Engineer: The surface this binder covers is a patch of strands, loops and short helices on ribosome maturation factor RimM, from an unclassified gammaproteobacterium. The binder is a 70-residue minibinder.

Target: MGRSATGEPSAPAGSGGRAVTLGRIAGPFGVRGWVKVKSYTDPREGILRYRAWHVDVPRAGSRILEPLEGRLHGEFVVARLAGVEDRDAASSLAHCEITVPRADLPPPGEGRYYWTDLEGLEVVTTDGHLLGRLDHFVDTPANPVMVVVGERERWLPMVPRHLRQVDLERGRIVVDWDPEF

Starting binder: RHYVEIGDDANVLEAYRRQIRYLITLLRRPPSEPIANFLGGLLHYYAREGEGVDEALIAEAERTIEEYRQ

Predicted structure:
């Protein structure tokens, strides 16, 4: 999971400097250049709405790929990409992360915050104890987890019972969590 | 696109139960102290919800942490 911003607080910003990972190409699908994509968007097929997928292809460099059509296929999204016409071309894209500029993301809505905007923020308890900084998220089969790094690594739950406030202006996330854990 | 939502917590007991069950399965081999600490924290808060808690699940999770820490 790539976080490009260095802790600057931001609402949906007009600058598109940060790259946000939307998914990963898992490999070819079939023989006519389609690819399987592990999508991180919700819903998963939402990745197809982005018309310019940025990828870094080993030895070939950066490319921008245009999905022309696609659909859900099990846990994957399968997509036909402009200029990717056979299995060899599709295979060359395997394991590439798909990114877009942060500016391409729609506003998250009131009371919602993208994970990419939270990475790097200070995490403090409701009692004012600094736990550390949010390093990354872990997506588990049960619920997502915040991984916070201070004097030690802590896993924190991603539910409103414990996640009390996001203050992007001060660069802080406020949690209801006992520092002993 | 992954985001977090502040506000409603429609089913906190089930969220705890799902996470606790998952973490029990992870501690078969000790992956790290942070996971054991996290499970301990979830149990602390889950047990305090009172009505609707699964006492057998709590006992299993506590035993799992103890076995990990031996």
């Amino acid at each position: 999971m790539g976080r490009s911003a260095t802790g600057e607080p931001s609402a949906p910003a007009g600058s598109g400097g940060r790259a946000v990972t939307l998914g990963r190409i898992a490999g070819p699908f079939g023989v006519r250049g389609w690819v399987k994509v592990k999508s991180y968007t919700d819903p998963r097929e939402g990745i197809l709405r982005y018309r310019a997928w940025h990828v870094d292809v080993p030895r070939a460099g950066s490319r921008i790929l245009e999905p022309l059509e696609g659909r859900l296929h099990g846990e994957f999204v399968v997509a036909r990409l402009a200029g990717v016409e056979d299995r060899d071309a599709a295979s060359s894209l395997a394991h590439c992360e798909i990114t877009v500029p942060r500016a391409d993301l729609p506003p998250p809505g009131e009371g919602r915050y993208y994970w990419t905007d939270l990475e790097g923020l200070e995490v403090v308890t409701t009692d004012g104890h600094l736990l550390g900084r949010l390093d990354h998220f872990v997506d588990t089969p049960a619920n997502p987890v915040m991984v916070v790094v201070g004097e030690r690594e802590r896993w924190l739950p991603m539910v409103p019972r414990h996640l009390r406030q996001v203050d992007l202006e001060r660069g802080r996330i406020v949690v209801d969590w006992d520092p002993e854990f | 696109r992954h985001y977090v939502e502040i506000g409603d917590d429609a089913n906190v007991l089930e969220a705890y139960r799902r996470q606790i069950r998952y973490l029990i399965t992870l501690l078969r081999r000790p992956p790290s102290e942070p996971i054991a600490n996290f499970l301990g924290g979830l149990l602390h808060y889950y047990a305090r919800e009172g009505e609707g808690v699964d006492e057998a699940l709590i006992a299993e999770a506590e035993r799992t942490i103890e076995e990990y820490r031996q």

How do they meet?

Analyst: The binder's opening strand pairs with the target's at Tyr113. Its first helix lies along the loop from Thr140 to Asn143, and its second covers Trp155, Pro157 and Trp177. Residues numbered up to 70 are the binder's unless I say otherwise; higher ones are the target's. All structures and binding changes here are computed, not measured.

Engineer: Suppose the first round brings Val4→Glu + His44→Arg. Would binding be poorer?

Analyst: No, it is predicted to be about as good. Glu4 gives up valine's hydrophobic packing and backbone hydrogen bond to Tyr113 for a salt bridge with Arg112. Arg44 keeps histidine's contact with Phe181 and adds salt bridges to Asp178 and Glu180. Gains and losses may cancel. The starting design remains the reference.

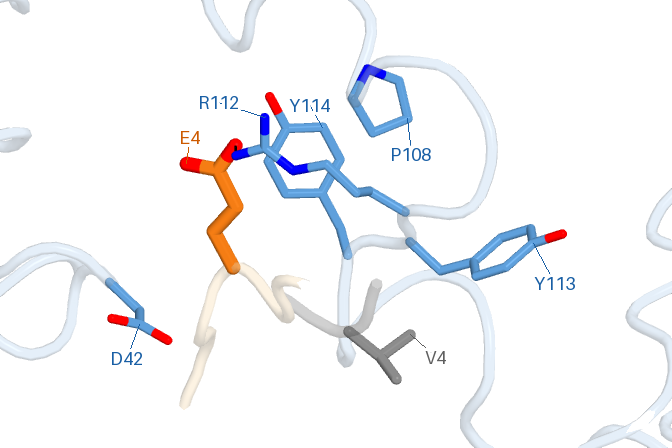
Val4→Glu near target Arg112 and Tyr113, with the old binder laid onto the new pose, the old side chain gray, the new orange and target residues blue. Here and below, any dashes link polar atoms that lie close in one sampled model; some don't hold up in repeat predictions, and the text doesn't count them.

Engineer: Is Gly40→Ala likely to strengthen binding?

Analyst: No, it is probably neutral. Glycine only grazes Phe181 and alanine's methyl rests against it, but Gln19 loses a hydrogen bond to Asn143. The reference stands.

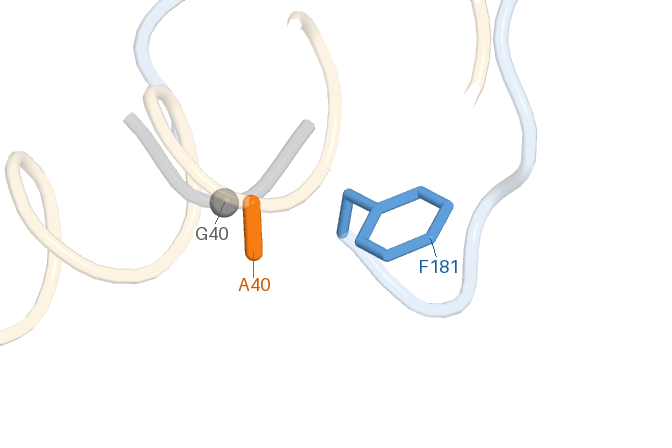
Gly40→Ala beside target Phe181.

Engineer: I can only afford improvements. Does Ala15→Asn + Asn37→Asp qualify?

Analyst: It doesn't; predicted binding is flat. Asp37 turns a faint contact with Arg152 into a salt bridge, while position 15 loses its backbone hydrogen bond to Asn143, and Gln19 also loses a bond there. Neither replacement is kept.

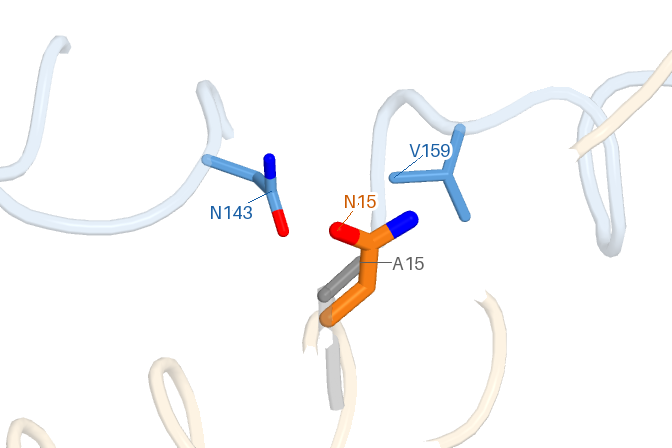
Ala15→Asn with target Asn143 and Val159.

Engineer: With Ile6→Gln + Phe38→Leu, would it be a poorer binder?

Analyst: No, a better one in the prediction. In its loop, Ile6 lies against Tyr113, Leu163 and Val166. Glutamine keeps the backbone bond to Gly111, and its amide adds hydrogen bonds to Tyr113 and the Arg164 backbone. Leu38, in the second helix, meets the same hydrophobic group as phenylalanine: Val145, Trp155, Leu156, Pro157 and Trp177. Either replacement could be responsible, and both enter the reference.

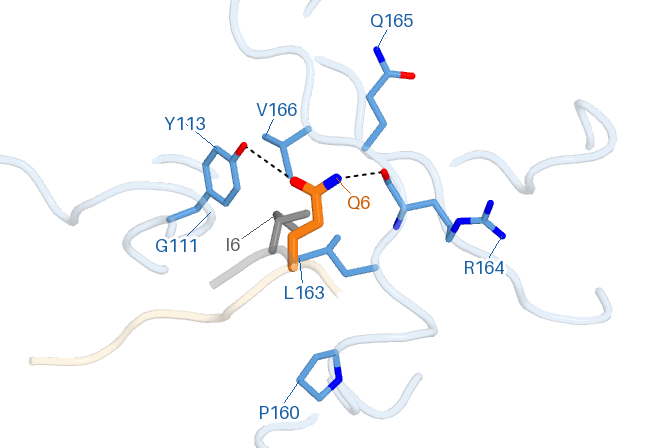
Ile6→Gln among target Gly111, Tyr113, Leu163 and Arg164.

Engineer: Is Asn37→Trp + Leu38→Arg likely to help binding?

Analyst: No, it is expected to weaken it greatly. The model cannot place this binder reliably, so there are no new contacts to read. Burying a charge in leucine's hydrophobic site is a plausible cause, though bulky tryptophan could contribute. Both are dropped.

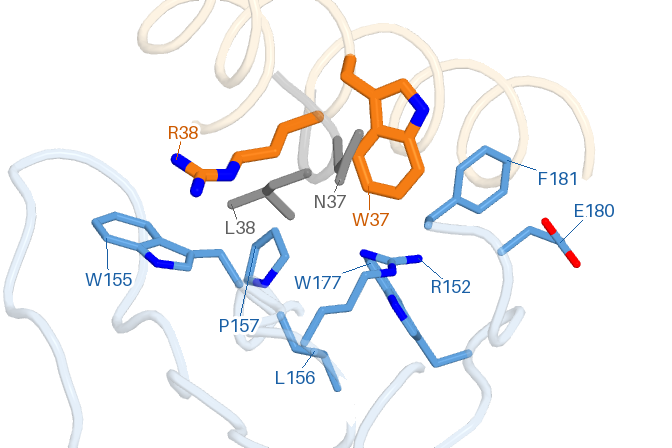
Asn37→Trp + Leu38→Arg with target Arg152, Trp155, Pro157 and Trp177.

Engineer: Does Arg1→Leu earn a place in my budget?

Analyst: It does; predicted binding goes up. At the binder's tip, arginine rests only on Tyr114. Leucine also reaches the target's Leu22 and Leu105, and makes a backbone hydrogen bond with the target's Tyr40. That fuller anchoring probably explains the gain, and Leu1 joins the reference.

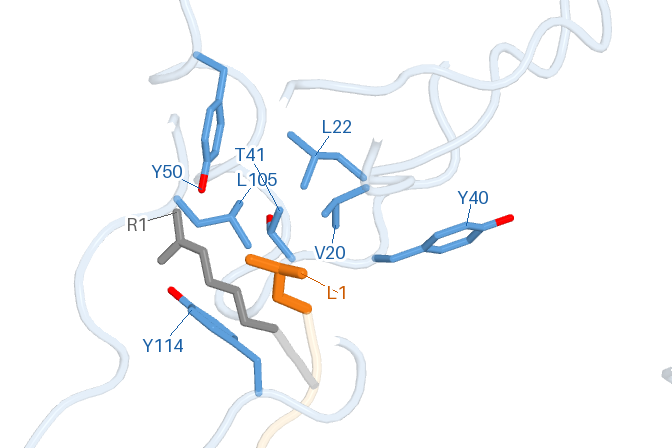
Arg1→Leu among target Leu22, Tyr40, Leu105 and Tyr114.

Engineer: Suppose this reference carried Gly40→Ala. Would binding suffer?

Analyst: No, the modelled binding is much the same. Alanine again touches Phe181, this time with no loss elsewhere, so the contact seems worth little. Glycine stays.

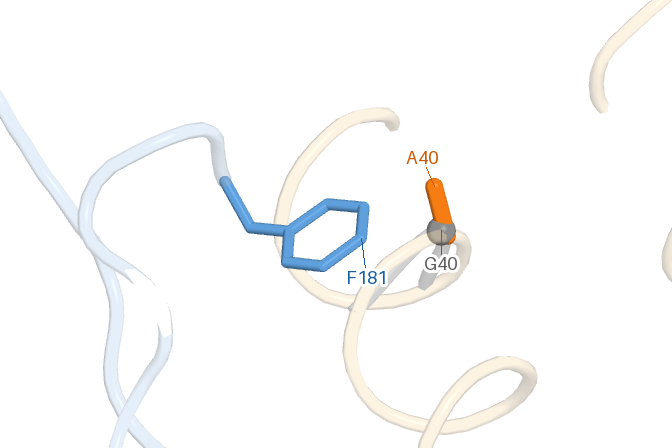
Gly40→Ala next to target Phe181.

Engineer: Is Leu38→Tyr likely to strengthen binding?

Analyst: No, it probably weakens it. Tyrosine has the same partners as leucine, while Val4 loses contact with Phe137, Pro144 and Leu163. Its larger ring and polar hydroxyl may fit this hydrophobic site less well and shift the binder. Leucine stays.

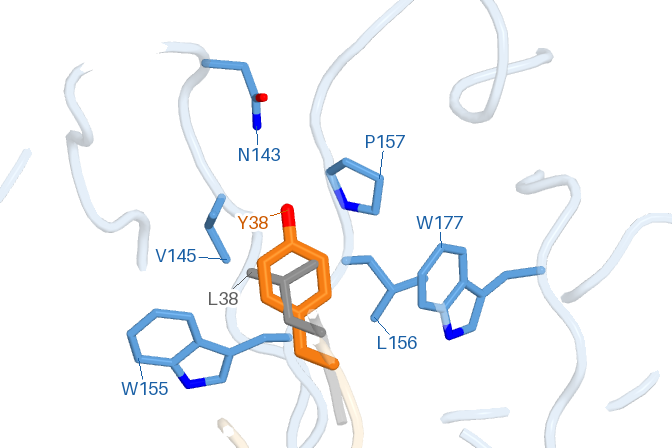
Leu38→Tyr with target Val145, Trp155, Pro157 and Trp177.

Engineer: Would Leu38→Ile qualify as an improvement?

Analyst: It wouldn't; predicted binding falls sharply. Isoleucine retains only Pro157 from leucine's partners. The two are equal in size, but isoleucine branches next to the backbone, which probably limits its reach and suits the helix less well. The reference is unchanged.

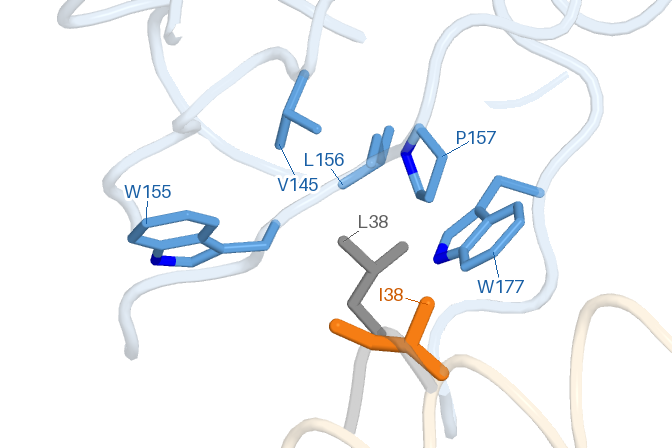
Leu38→Ile with target Trp155, Pro157 and Trp177.

Engineer: Suppose Leu1→Arg + Pro30→Asp were present. Would the binder be poorer?

Analyst: No, it is predicted to be better. Arg1 gives up leucine's contacts and forms a salt bridge with the target's Asp42, which the starting arginine lacks. Loop position 30 has no lasting target contact either way, though Leu26 now meets Trp155. Since leucine beats arginine earlier, the surrounding sequence may matter, and neither replacement alone can take the credit. Both go into the reference.

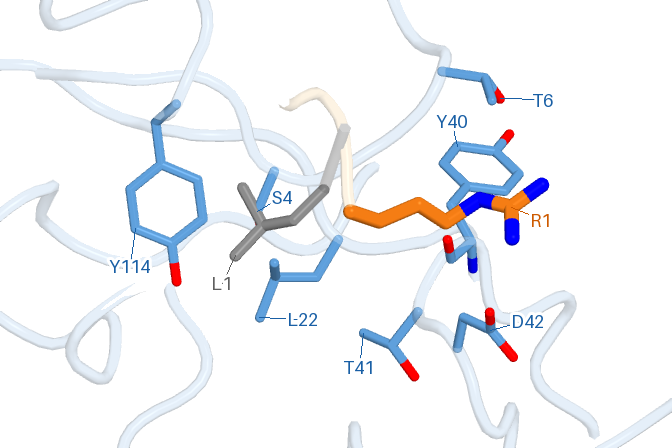
Leu1→Arg near target Tyr40, Asp42 and Tyr114.

Engineer: Is Arg17→Glu + Gly40→Ala likely to tighten binding?

Analyst: No, it is probably neutral. Position 17, in the first helix, stays clear of the target with either charge, and Ala40 adds only its Phe181 contact. Neither is kept.

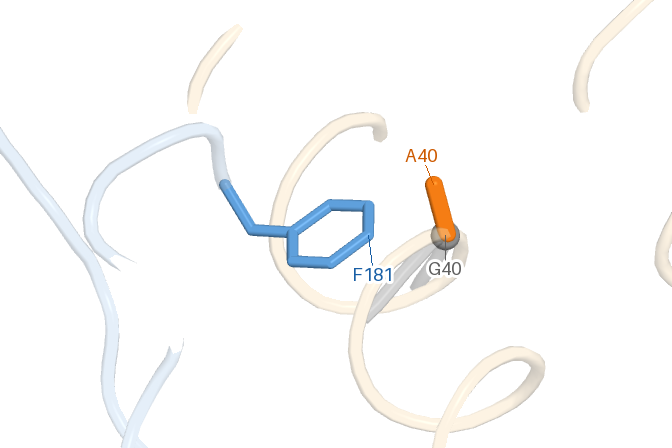
Gly40→Ala against target Phe181.

Engineer: Does Tyr22→Arg make the budget?

Analyst: It doesn't; computed binding goes down. Tyrosine in the first helix lies on Thr140 and Pro141. Arginine shifts to Pro141 and Ala142 without finding a salt bridge, and Gly7 loses its backbone bond to Pro160. A flat ring probably covers this uncharged stretch better, so tyrosine stays.

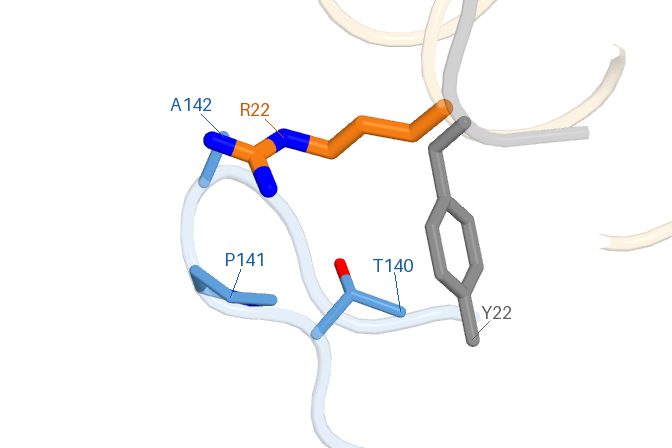
Tyr22→Arg beside target Thr140, Pro141 and Ala142.

Engineer: Would Gly40→Ala + Ala47→Val make a poorer binder?

Analyst: No, about as good a one, by the prediction. Ala40 meets Phe181 as before, and position 47, later in that helix, has no regular target partner as either residue. The reference holds.

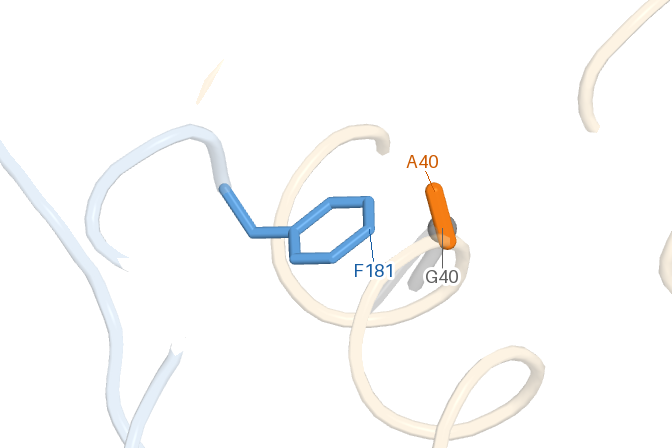
Gly40→Ala alongside target Phe181.

Engineer: Is Arg18→Tyr likely to strengthen binding?

Analyst: No, probably neutral. Arginine only brushes Pro141 and Ala142, whereas tyrosine settles against them. The contacts don't explain why that brings no gain. Arginine stays.

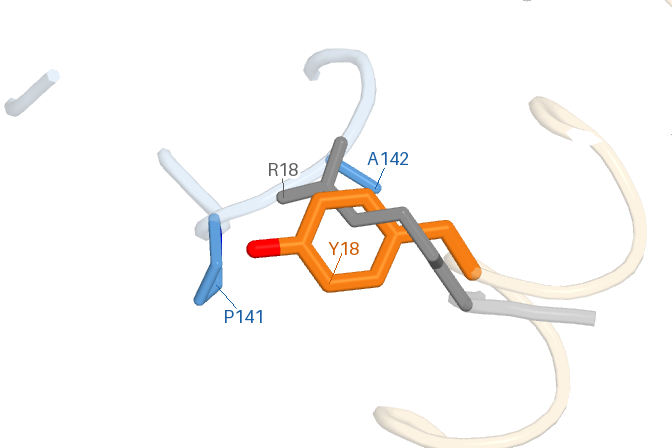
Arg18→Tyr with target Pro141 and Ala142.

Engineer: Is Gly40→Ala + Glu55→Leu worth paying for?

Analyst: No; predicted binding is flat. Ala40 makes its usual contact, and position 55, in the third helix, offers leucine no more steady target contact than glutamate. Both are set aside.

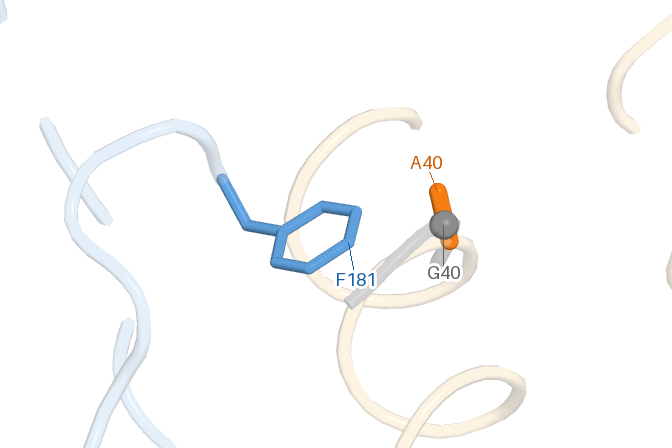
Gly40→Ala near target Phe181.

Engineer: Suppose Arg17→Glu + Leu43→Ala were present. Would binding be poorer?

Analyst: No, it is expected to stay about level. Neither helical position engages the target before or after, which probably explains the tolerance. The reference stays as it is.

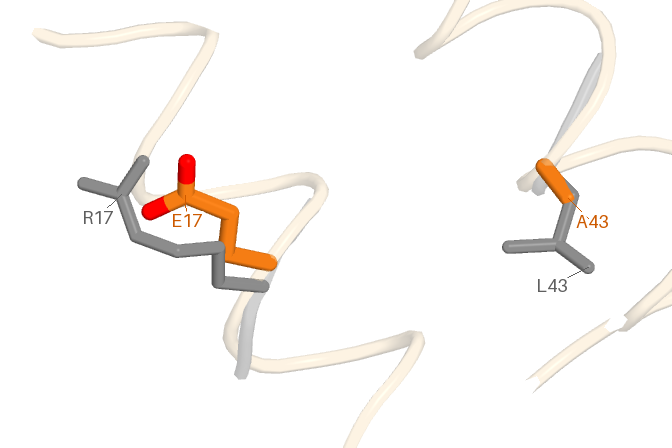
Arg17→Glu + Leu43→Ala, with no target residue close enough to be drawn.

Engineer: Which design comes out best overall?

Analyst: The reference from round ten, carrying Ile6→Gln + Pro30→Asp + Phe38→Leu, with position 1 back at arginine. It is predicted to bind far better than the start, with a confidently modelled interface.

Final binder: RHYVEQGDDANVLEAYRRQIRYLITLLRRDPSEPIANLLGGLLHYYAREGEGVDEALIAEAERTIEEYRQ

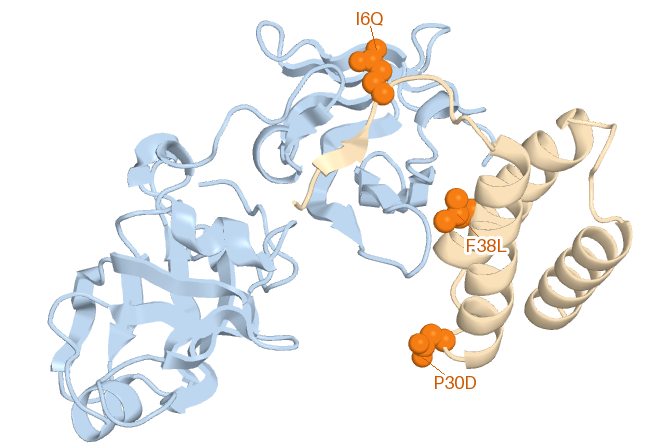
The whole final complex, with the target pale blue, the binder pale orange and side chains that differ from the start as orange spheres.

Engineer: So what does this target want from a binder?

Analyst: The predictions favor leucine at position 38, fitted against Val145, Trp155, Leu156, Pro157 and Trp177, and a ring at 22, tyrosine here, over Thr140 and Pro141. The opening segment holds on through backbone hydrogen bonds, with hydrophobic Val4 against the target and polar Gln6 bonding to Tyr113 and Arg164, although glutamine's benefit is never separated from that of Leu38. Position 1 can use leucine for packing or, in the design with Asp30, arginine to reach the target's Asp42. Tyr16, Gln19 and Tyr45 supply further hydrogen bonds.

The predictions argue against isoleucine or tyrosine at 38, arginine there together with Trp37, and arginine at 22. Extra packing at 18 or 40 brings no clear gain, nor do the tested replacements away from the interface at 17, 43, 47 and 55.